# Designing a minibinder for EutQ

The target is the ethanolamine utilization protein EutQ from Alphaproteobacteria.

Target sequence: MTSTEKTPPRVARFADLSFAPRFAYPEMCEVTEVAGLADRSELAGGFARFRAAEIPWQVRYDELILVLEGQFSVETPEGVLSAGPRDTIWLPAGTPVTYRAEDALVFYSLQPASWASAEGEA

Starting binder sequence: SKAEKHAIRFIEYSKKMLKEHKDAPDIEKARKRFKKILDDFKNNPKITPMDLVIKLQIFLYIFFGV

Predicted complex (target, then binder):
């Protein structure tokens, strides 16, 4: 792959999106990336849907989360960050978290889009 | 602890995924990576159960898309 060319501008229509499991908790979280590494973008973004969720993670990227529906909480070592619709959450890379929600839809944006490639090297 | 409970779950889930995808083209690479993650945890006392959880979550994402 020699091209640094980004994919053209486009609309992602929410009704057409396909969600897939994430965090190895398919019963609690599904996501759909709408732009990211496949577009040669430096950032990635998409939607995440949480249902009856209690999910441990450590953020591998800088992340902004916009809550669209429901209530969404992020437990961190510094306290619990609680957010409702139109609130945003900032999570710098390295932050240990537990995601909690009964029923929430969020939009996330993260950088670098290539985080998983770096993590996959032996 | 909660971290240990998550770790046990992800070890079992990783084993299940390796078994279910035993015919995948890169399955030997996945098996090697899984073994390395577990060996590192066993041999390095600085690696916490939560560190193991995160490594397994990343492993599952990279090799199995979950």
């Amino acid at each position: 792959m020699t091209s640094t060319e980004k994919t053209p501008p486009r609309v992602a229509r929410f009704a057409d999106l396909s969600f897939a499991p994430r965090f190895a908790y398919p019963e609690m979280c599904e996501v759909t990336e709408v732009a990211g590494l496949a577009d040669r973008s430096e950032l990635a973004g998409g939607f995440a849907r949480f249902r009856a969720a209690e999910i441990p993670w450590q953020v591998r990227y800088d992340e902004l989360i916009l809550v669209l529906e429901g209530q969404f909480s992020v437990e961190t070592p510094e306290g619990v960050l609680s957010a409702g619709p139109r609130d945003t959450i900032w999570l710098p890379a390295g932050t240990p978290v537990t995601y909690r929600a009964e029923d929430a839809l969020v939009f996330y944006s993260l950088q670098p889009a290539s985080w998983a490639s770096a993590e996959g090297e032996a | 602890s909660k971290a240990e409970k998550h770790a046990i779950r992800f070890i079992e889930y990783s084993k299940k995924m390796l078994k279910e995808h035993k015919d995948a083209p890169d399955i030997e690479k996945a098996r090697k990576r899984f073994k390395k993650i577990l060996d590192d945890f066993k041999n390095n006392p600085k690696i916490t159960p939560m560190d193991l959880v995160i490594k397994l979550q990343i492993f599952l994402y990279i090799f199995f898309g979950v």

All structures and binding outcomes here are computed predictions, with no measured affinities behind them.

## The target's Pro21–Glu27 loop and its surroundings

Problem: How does the starting binder fare with Arg9Glu in helix 1 and Met50His in helix 3?

Solution: The mutant comes out behind in the prediction. Arg9 hydrogen-bonds to the target's Ala24 backbone, lies against its Tyr25 and forms a salt bridge with its Glu27. Glutamate, with the opposite charge, makes no lasting contact. His50 only grazes target Pro56, where methionine packs. Either loss could matter, and the starting binder remains the working design.

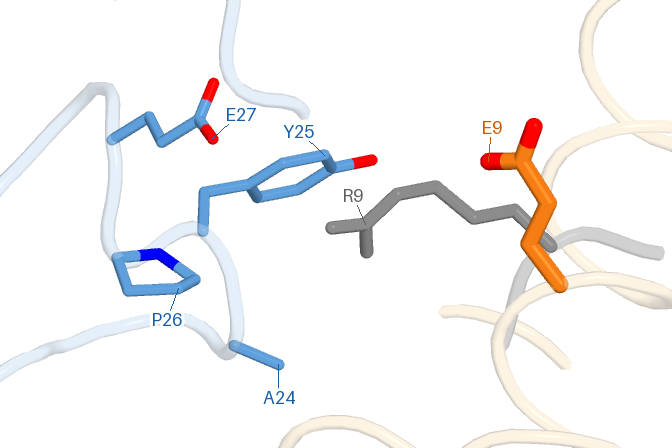
Arg9Glu beside target Ala24, Tyr25 and Glu27, with the old side chain gray, the new one orange and target residues blue. Throughout, dashed lines are the polar contacts of just the one model drawn; the text counts only contacts that most of the models share.

Problem: What does Phe10Met do in helix 1?

Solution: It makes binding less likely, by the model. Phe10 rests on target Ala24 and Tyr25, whereas methionine reaches only Ala24. Binder His6 also loses its hydrogen bond to Tyr25, though it gains other loop contacts. A looser hold on that tyrosine may be the cost.

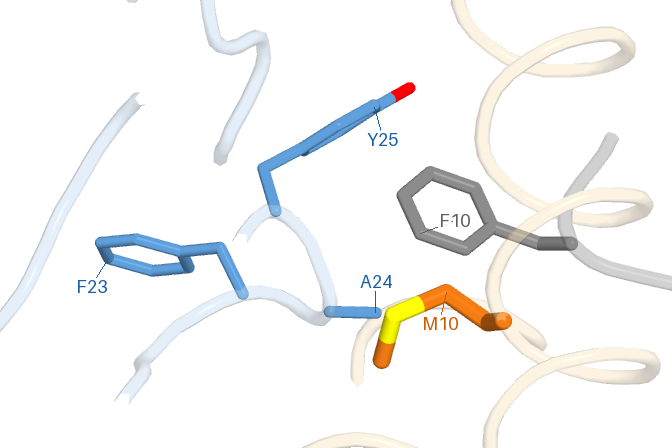
Phe10Met with target Phe23, Ala24 and Tyr25.

Problem: Does Gly65Thr, in the binder's tail, make a difference?

Solution: The prediction is about level. Both residues merely brush target Pro21, so the added side chain seems to have little to do. A new hydrogen bond from binder Arg33 to the target's Gly120 backbone brings no evident benefit, and Gly65 stays.

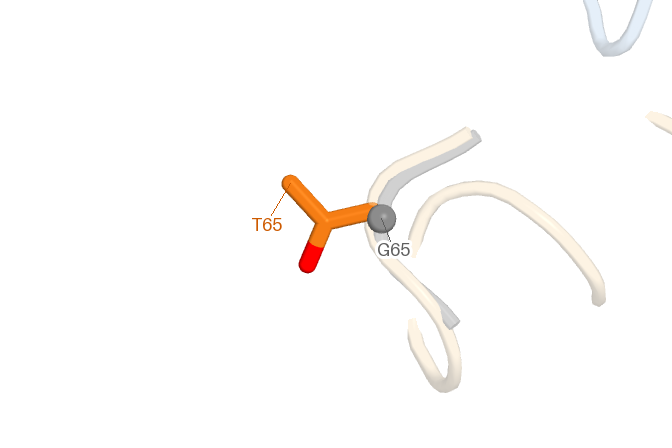
Gly65Thr, with no target residue near enough to draw.

Problem: What follows from Arg9Ser with Tyr13Gln, both in helix 1?

Solution: This pair falls behind in the prediction. Serine, probably too short, loses arginine's contacts with target Ala24, Tyr25 and Glu27. Gln13 scarcely meets Ala24, on which tyrosine packs, and binder Leu60 also leaves that alanine. The mutations' separate effects are unknown.

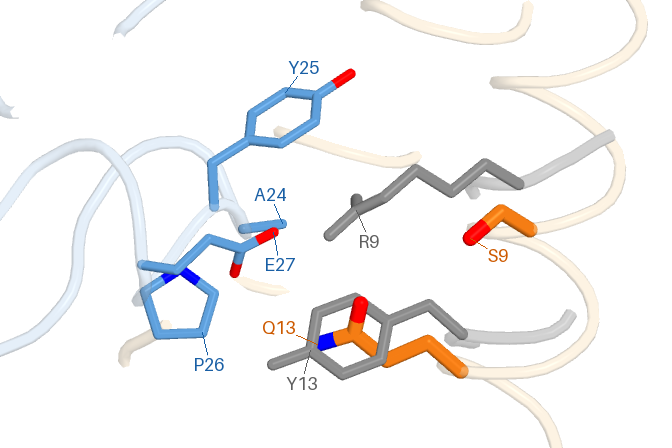
Arg9Ser and Tyr13Gln facing target Ala24 through Glu27.

## Around the target's Pro56–Gln58 strand

Problem: How does Gln57Arg in helix 3 compare with the working design?

Solution: By the model, it is less likely to bind. Gln57 hydrogen-bonds to the backbone of target Phe23 and Pro56 while packing on target Trp57. Arginine keeps that packing and adds more, but gives up the hydrogen bonds and brings positive charge close to the target's Arg22. Both changes plausibly hurt.

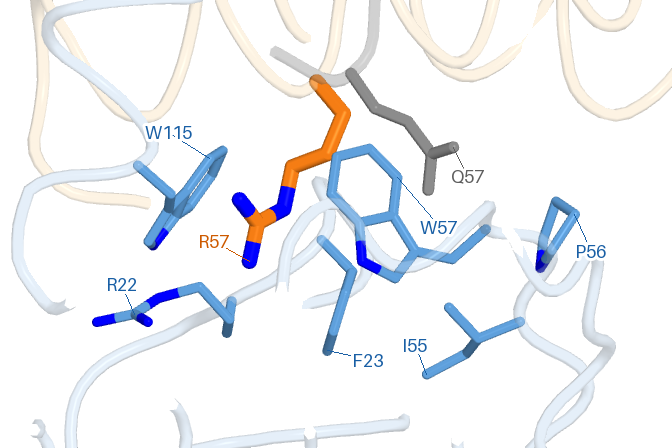
Gln57Arg among target Arg22, Phe23, Pro56 and Trp57.

Problem: What is the effect of Arg33Asn in helix 2?

Solution: The mutant and the working design roughly tie in the prediction. Arg33 hardly reaches target Glu119, and asparagine has no stable target contact, so there appears to be little to lose. Arg33 is retained.

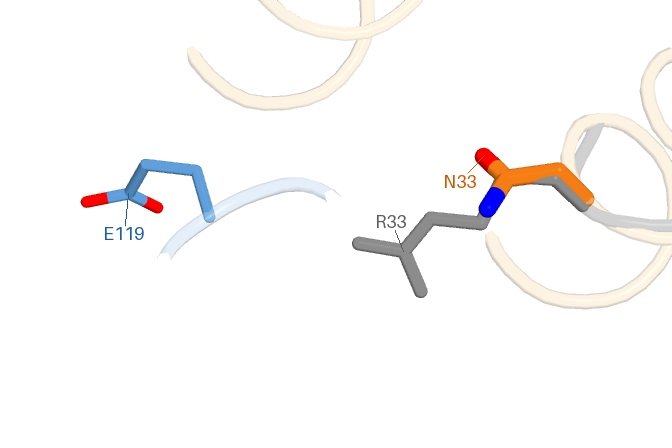
Arg33Asn near target Glu119.

Problem: Where does Met50Phe in helix 3 leave the binder?

Solution: It comes out ahead in the prediction. Methionine packs on target Pro56, while phenylalanine lies against target Gln58 and Pro96. Binder Val53 now covers Pro56, and binder His6 adds packing on target Tyr25. The broad ring probably suits this surface, as aromatic rings often pack well against proline. Phe50 joins the working design.

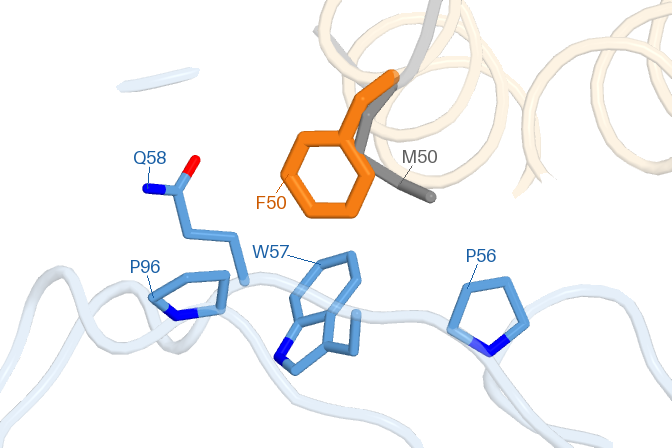
Met50Phe with target Pro56, Trp57, Gln58 and Pro96.

Problem: What happens with Arg9Ala in helix 1?

Solution: The model makes this mutant less likely to bind. A methyl group cannot supply arginine's hydrogen bond to target Ala24, packing on Tyr25 or salt bridge with Glu27. This single mutation shows that Arg9 matters to the prediction in its own right.

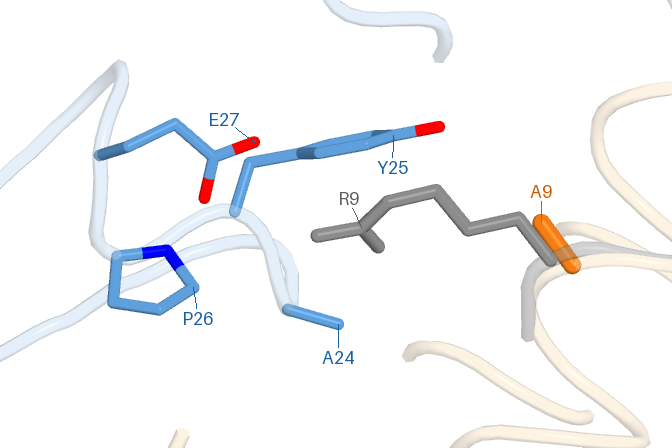
Arg9Ala opposite target Ala24, Tyr25 and Glu27.

Problem: How does the binder respond to Ile54Thr in helix 3?

Solution: It drops behind in the prediction. Threonine touches target Trp57 and Gln58 just as isoleucine does, although binder Phe50 shifts from Gln58 to Trp57. The contacts explain little here, but the smaller, more polar side chain may cover the tryptophan less well.

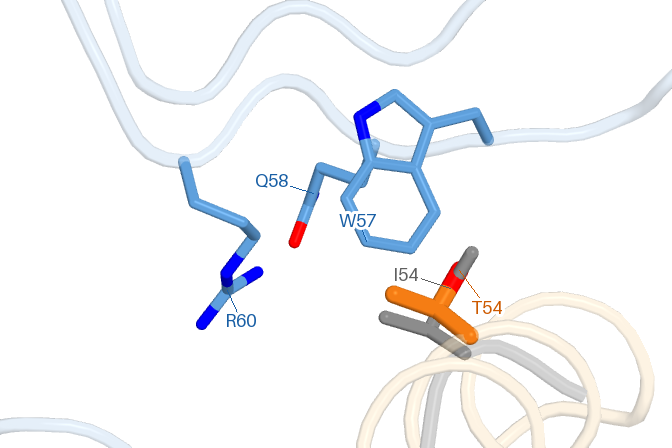
Ile54Thr beside target Trp57, Gln58 and Arg60.

Problem: What comes of Phe50Glu in helix 3 with Val66Ile at the binder's C-terminus?

Solution: The mutant is much less likely to bind, by the model. Glu50 abandons the ring's packing on target Gln58 and Pro96, and binder Val53 leaves target Pro56. Ile66 still touches target Pro21 but lacks valine's backbone hydrogen bonds to target Phe23 and Ala24. Both sites suffer, so neither mutation can take all the blame.

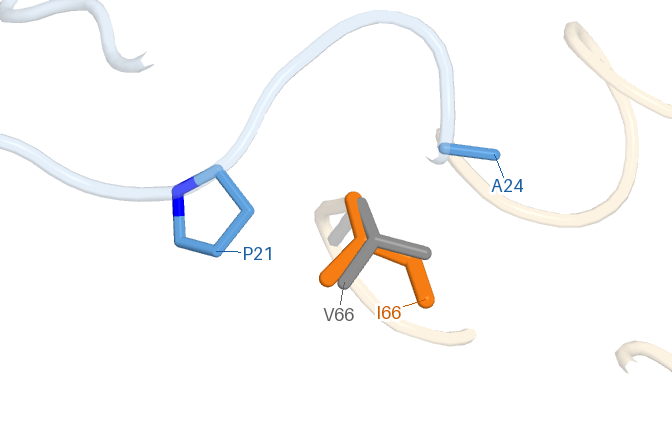
Val66Ile with target Pro21 and Ala24.

Problem: How do Gln57Glu and Leu60Arg fare together in helix 3?

Solution: They come out far behind in the prediction. Binder Glu57 still packs on target Trp57, but its carboxylate cannot donate hydrogen bonds, and those to the target's Phe23 and Pro56 backbone disappear. The binder's new Arg60 touches target Ala24 as leucine does. Lost bonds and poorly paired charges may both contribute.

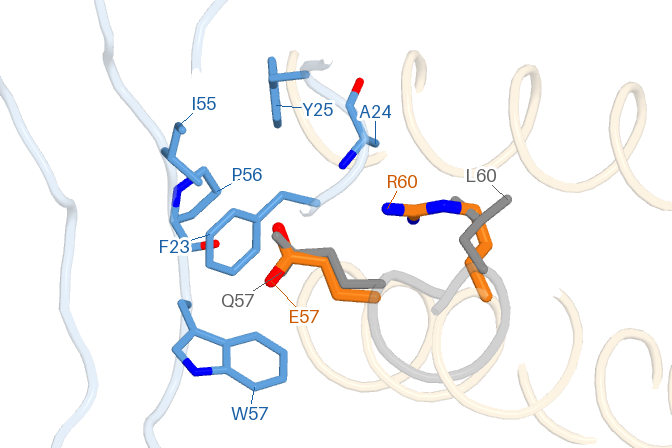
Gln57Glu and Leu60Arg near target Phe23, Ala24, Pro56 and Trp57.

## The target's Glu54 patch, Trp115 helix and neighboring loop

Problem: What results from Lys2Arg in helix 1 with Tyr61His in helix 3?

Solution: Binding becomes more likely, by the model. Lys2 forms a salt bridge with target Glu54, and arginine's broader charged group also reaches target Glu75, though both sit near the target's positive Arg100. His61 keeps tyrosine's contact with target Trp115 but loses those with Arg22 and Ala116. Which mutation helps is unresolved, and both enter the working design.

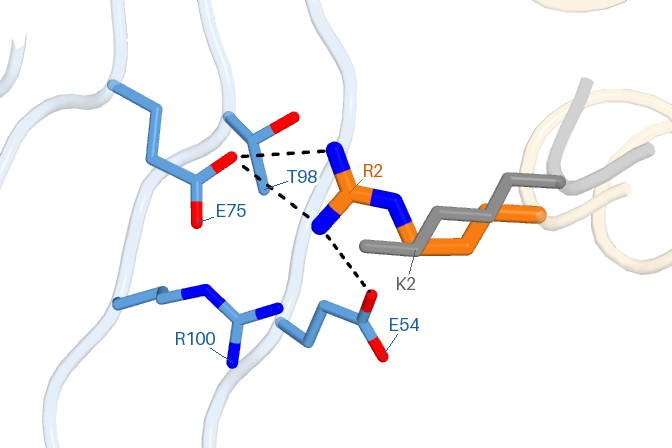
Lys2Arg with target Glu54, Glu75 and Arg100.

Problem: How does Gln57His in helix 3 perform alongside Val66Ile in the tail?

Solution: The prediction puts the pair far behind. Histidine preserves the hydrogen bonds to the target's Phe23 and Pro56 backbone and packs on its Phe23 and Trp57. Ile66 moves from target Pro21 and Ala24 to Arg22 and Phe23, while binder Leu60 loses Ala24 and binder His6 loses packing on target Tyr25. These shifts do not clearly explain so large a drop.

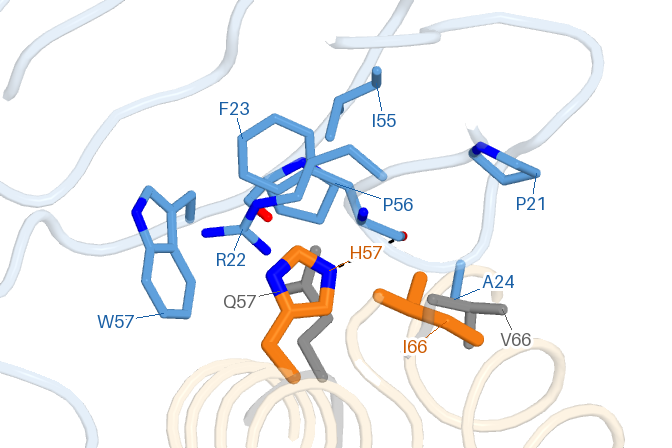
Gln57His and Val66Ile with target Pro21 through Ala24, Pro56 and Trp57.

Problem: What does Phe10Asn do in helix 1?

Solution: This mutant moves ahead in the prediction. Asparagine trades the ring's packing on target Ala24 and Tyr25 for a hydrogen bond to Tyr25. Binder His6 gains a hydrogen bond to target Glu54, and binder Phe50 adds packing on target Pro56, although Gln57 loses its bond to target Phe23 and Val66 its packing on Ala24.

Given the methionine result, engaging Tyr25 seems to matter more than being hydrophobic. Asn10 is carried forward.

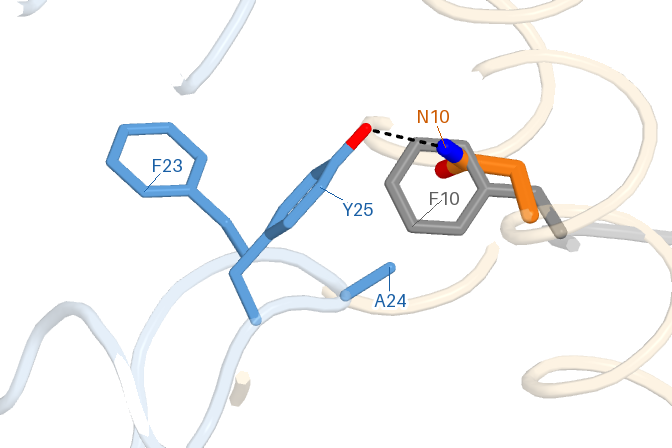
Phe10Asn beside target Phe23, Ala24 and Tyr25.

Problem: What happens when Arg2Lys restores the original residue in helix 1?

Solution: The predicted chance of binding is essentially unchanged. Lysine loses the salt bridges to target Glu54 and Glu75 and remains near target Arg100, so those bridges appear dispensable here. This hints that His61 contributed to the earlier gain, but position 10 has changed since then. The working design keeps Arg2.

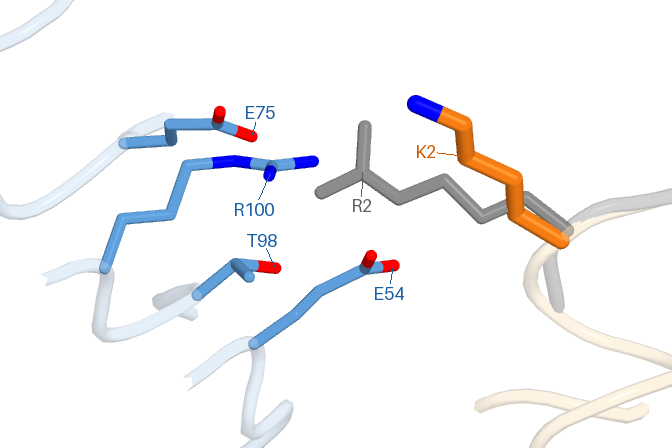
Arg2Lys facing target Glu54, Glu75 and Arg100.

## The target surfaces around Trp57 and Tyr25

Problem: How does Ile58Met in helix 3 compare?

Solution: It is far less likely to bind, by the model. Methionine keeps isoleucine's packing on target Trp57, Arg60 and Glu119 and even adds Trp115, while binder Gln57 loses a hydrogen bond to the target's Ala24 backbone. The contacts hardly account for the size of the drop, though the longer, flexible chain may disturb a fit that suits compact, branched isoleucine.

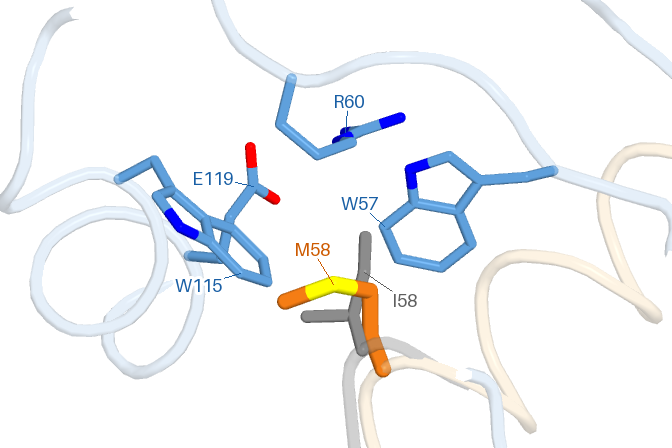
Ile58Met among target Trp57, Arg60, Trp115 and Glu119.

Problem: What is the outcome of Tyr13Phe in helix 1 with Ile58Glu in helix 3?

Solution: The mutant trails far behind in the prediction. Phe13 keeps tyrosine's packing on target Ala24 and Pro26. Binder Glu58 still touches target Trp57 and gains a salt bridge with target Arg60, but no longer packs on Arg60 or Glu119. Binder Phe50 also leaves target Gln58. Replacing a snug hydrophobic residue with a charge is the likelier cause, though it is not tested alone.

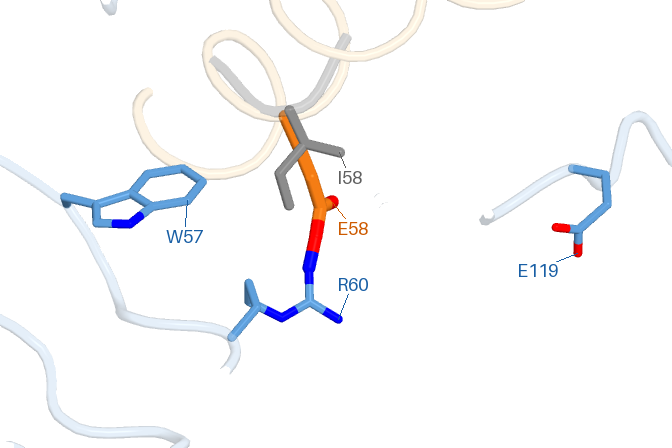
Ile58Glu with target Trp57, Arg60 and Glu119.

Problem: How do His6Val and Arg9Ile affect the binder at helix 1?

Solution: By the model, they leave it much less likely to bind. His6 hydrogen-bonds to target Tyr25 and Glu54 and packs on both and on Pro56, whereas valine keeps only Pro56. Ile9 touches Tyr25 but loses arginine's bonds to target Ala24 and Glu27. Nonpolar side chains apparently cannot replace this polar network.

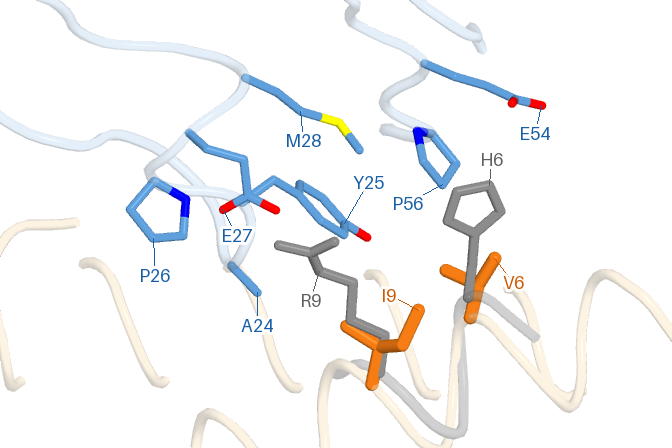
His6Val and Arg9Ile near target Ala24, Tyr25, Glu27, Glu54 and Pro56.

Problem: What about His6Met with Arg9Tyr at the same positions?

Solution: This combination comes out behind in the prediction. Met6 packs on target Glu54 and Pro56 without histidine's hydrogen bonds. Tyr9 keeps the bond to the target's Ala24 backbone and the packing on Tyr25, but not the Glu27 salt bridge. Binder Phe50 also slips off target Pro56 and Gln58. The retained hydrogen bond may help explain why the setback is smaller than with valine and isoleucine.

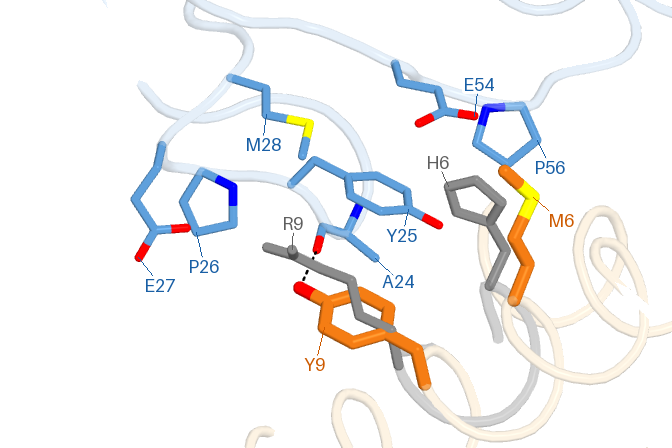
His6Met and Arg9Tyr with target Ala24, Tyr25, Glu27, Glu54 and Pro56.

## What EutQ wants from a binder

The best design carries Lys2Arg, Phe10Asn, Met50Phe and Tyr61His. It comes out far ahead of the starting binder in the prediction, and its interface is modelled with confidence.

Final sequence: SRAEKHAIRNIEYSKKMLKEHKDAPDIEKARKRFKKILDDFKNNPKITPFDLVIKLQIFLHIFFGV

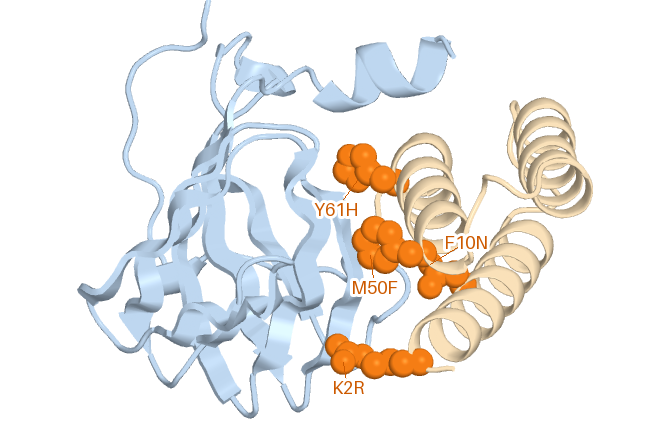
The final complex, with the target pale blue, the binder pale orange and side chains that differ from the start as orange spheres.

On binder helix 1, the predictions favor polar side chains around the target's Ala24–Glu27 stretch. Arg9 links Ala24, Tyr25 and Glu27, while Asn10 hydrogen-bonds to Tyr25. His6 bridges Tyr25 and target Glu54, and Tyr13 lays a ring on target Ala24 and Pro26, though neither is tested alone.

On binder helix 3, they favor well-fitted packing: aromatic Phe50 over target Pro56, Gln58 and Pro96, and branched, hydrophobic Ile54 and Ile58 against target Trp57. Between them, the neutral amide of Gln57 bonds to the target backbone. His61 rests on target Trp115, though its own contribution is uncertain. Binder positions 2, 33 and 65 tolerate the substitutions tried.

The predictions argue against shortening Arg9, stripping the polar groups from positions 6 and 9 together, putting methionine at 10 or 58, or placing threonine at 54. Every mutant with a charge at binder position 50, 57 or 58, or with isoleucine at 66, also falls behind, although most carry another mutation. Added contacts alone are a poor guide, and the model appears to favor side chains whose shape and hydrogen bonding match their patch of EutQ.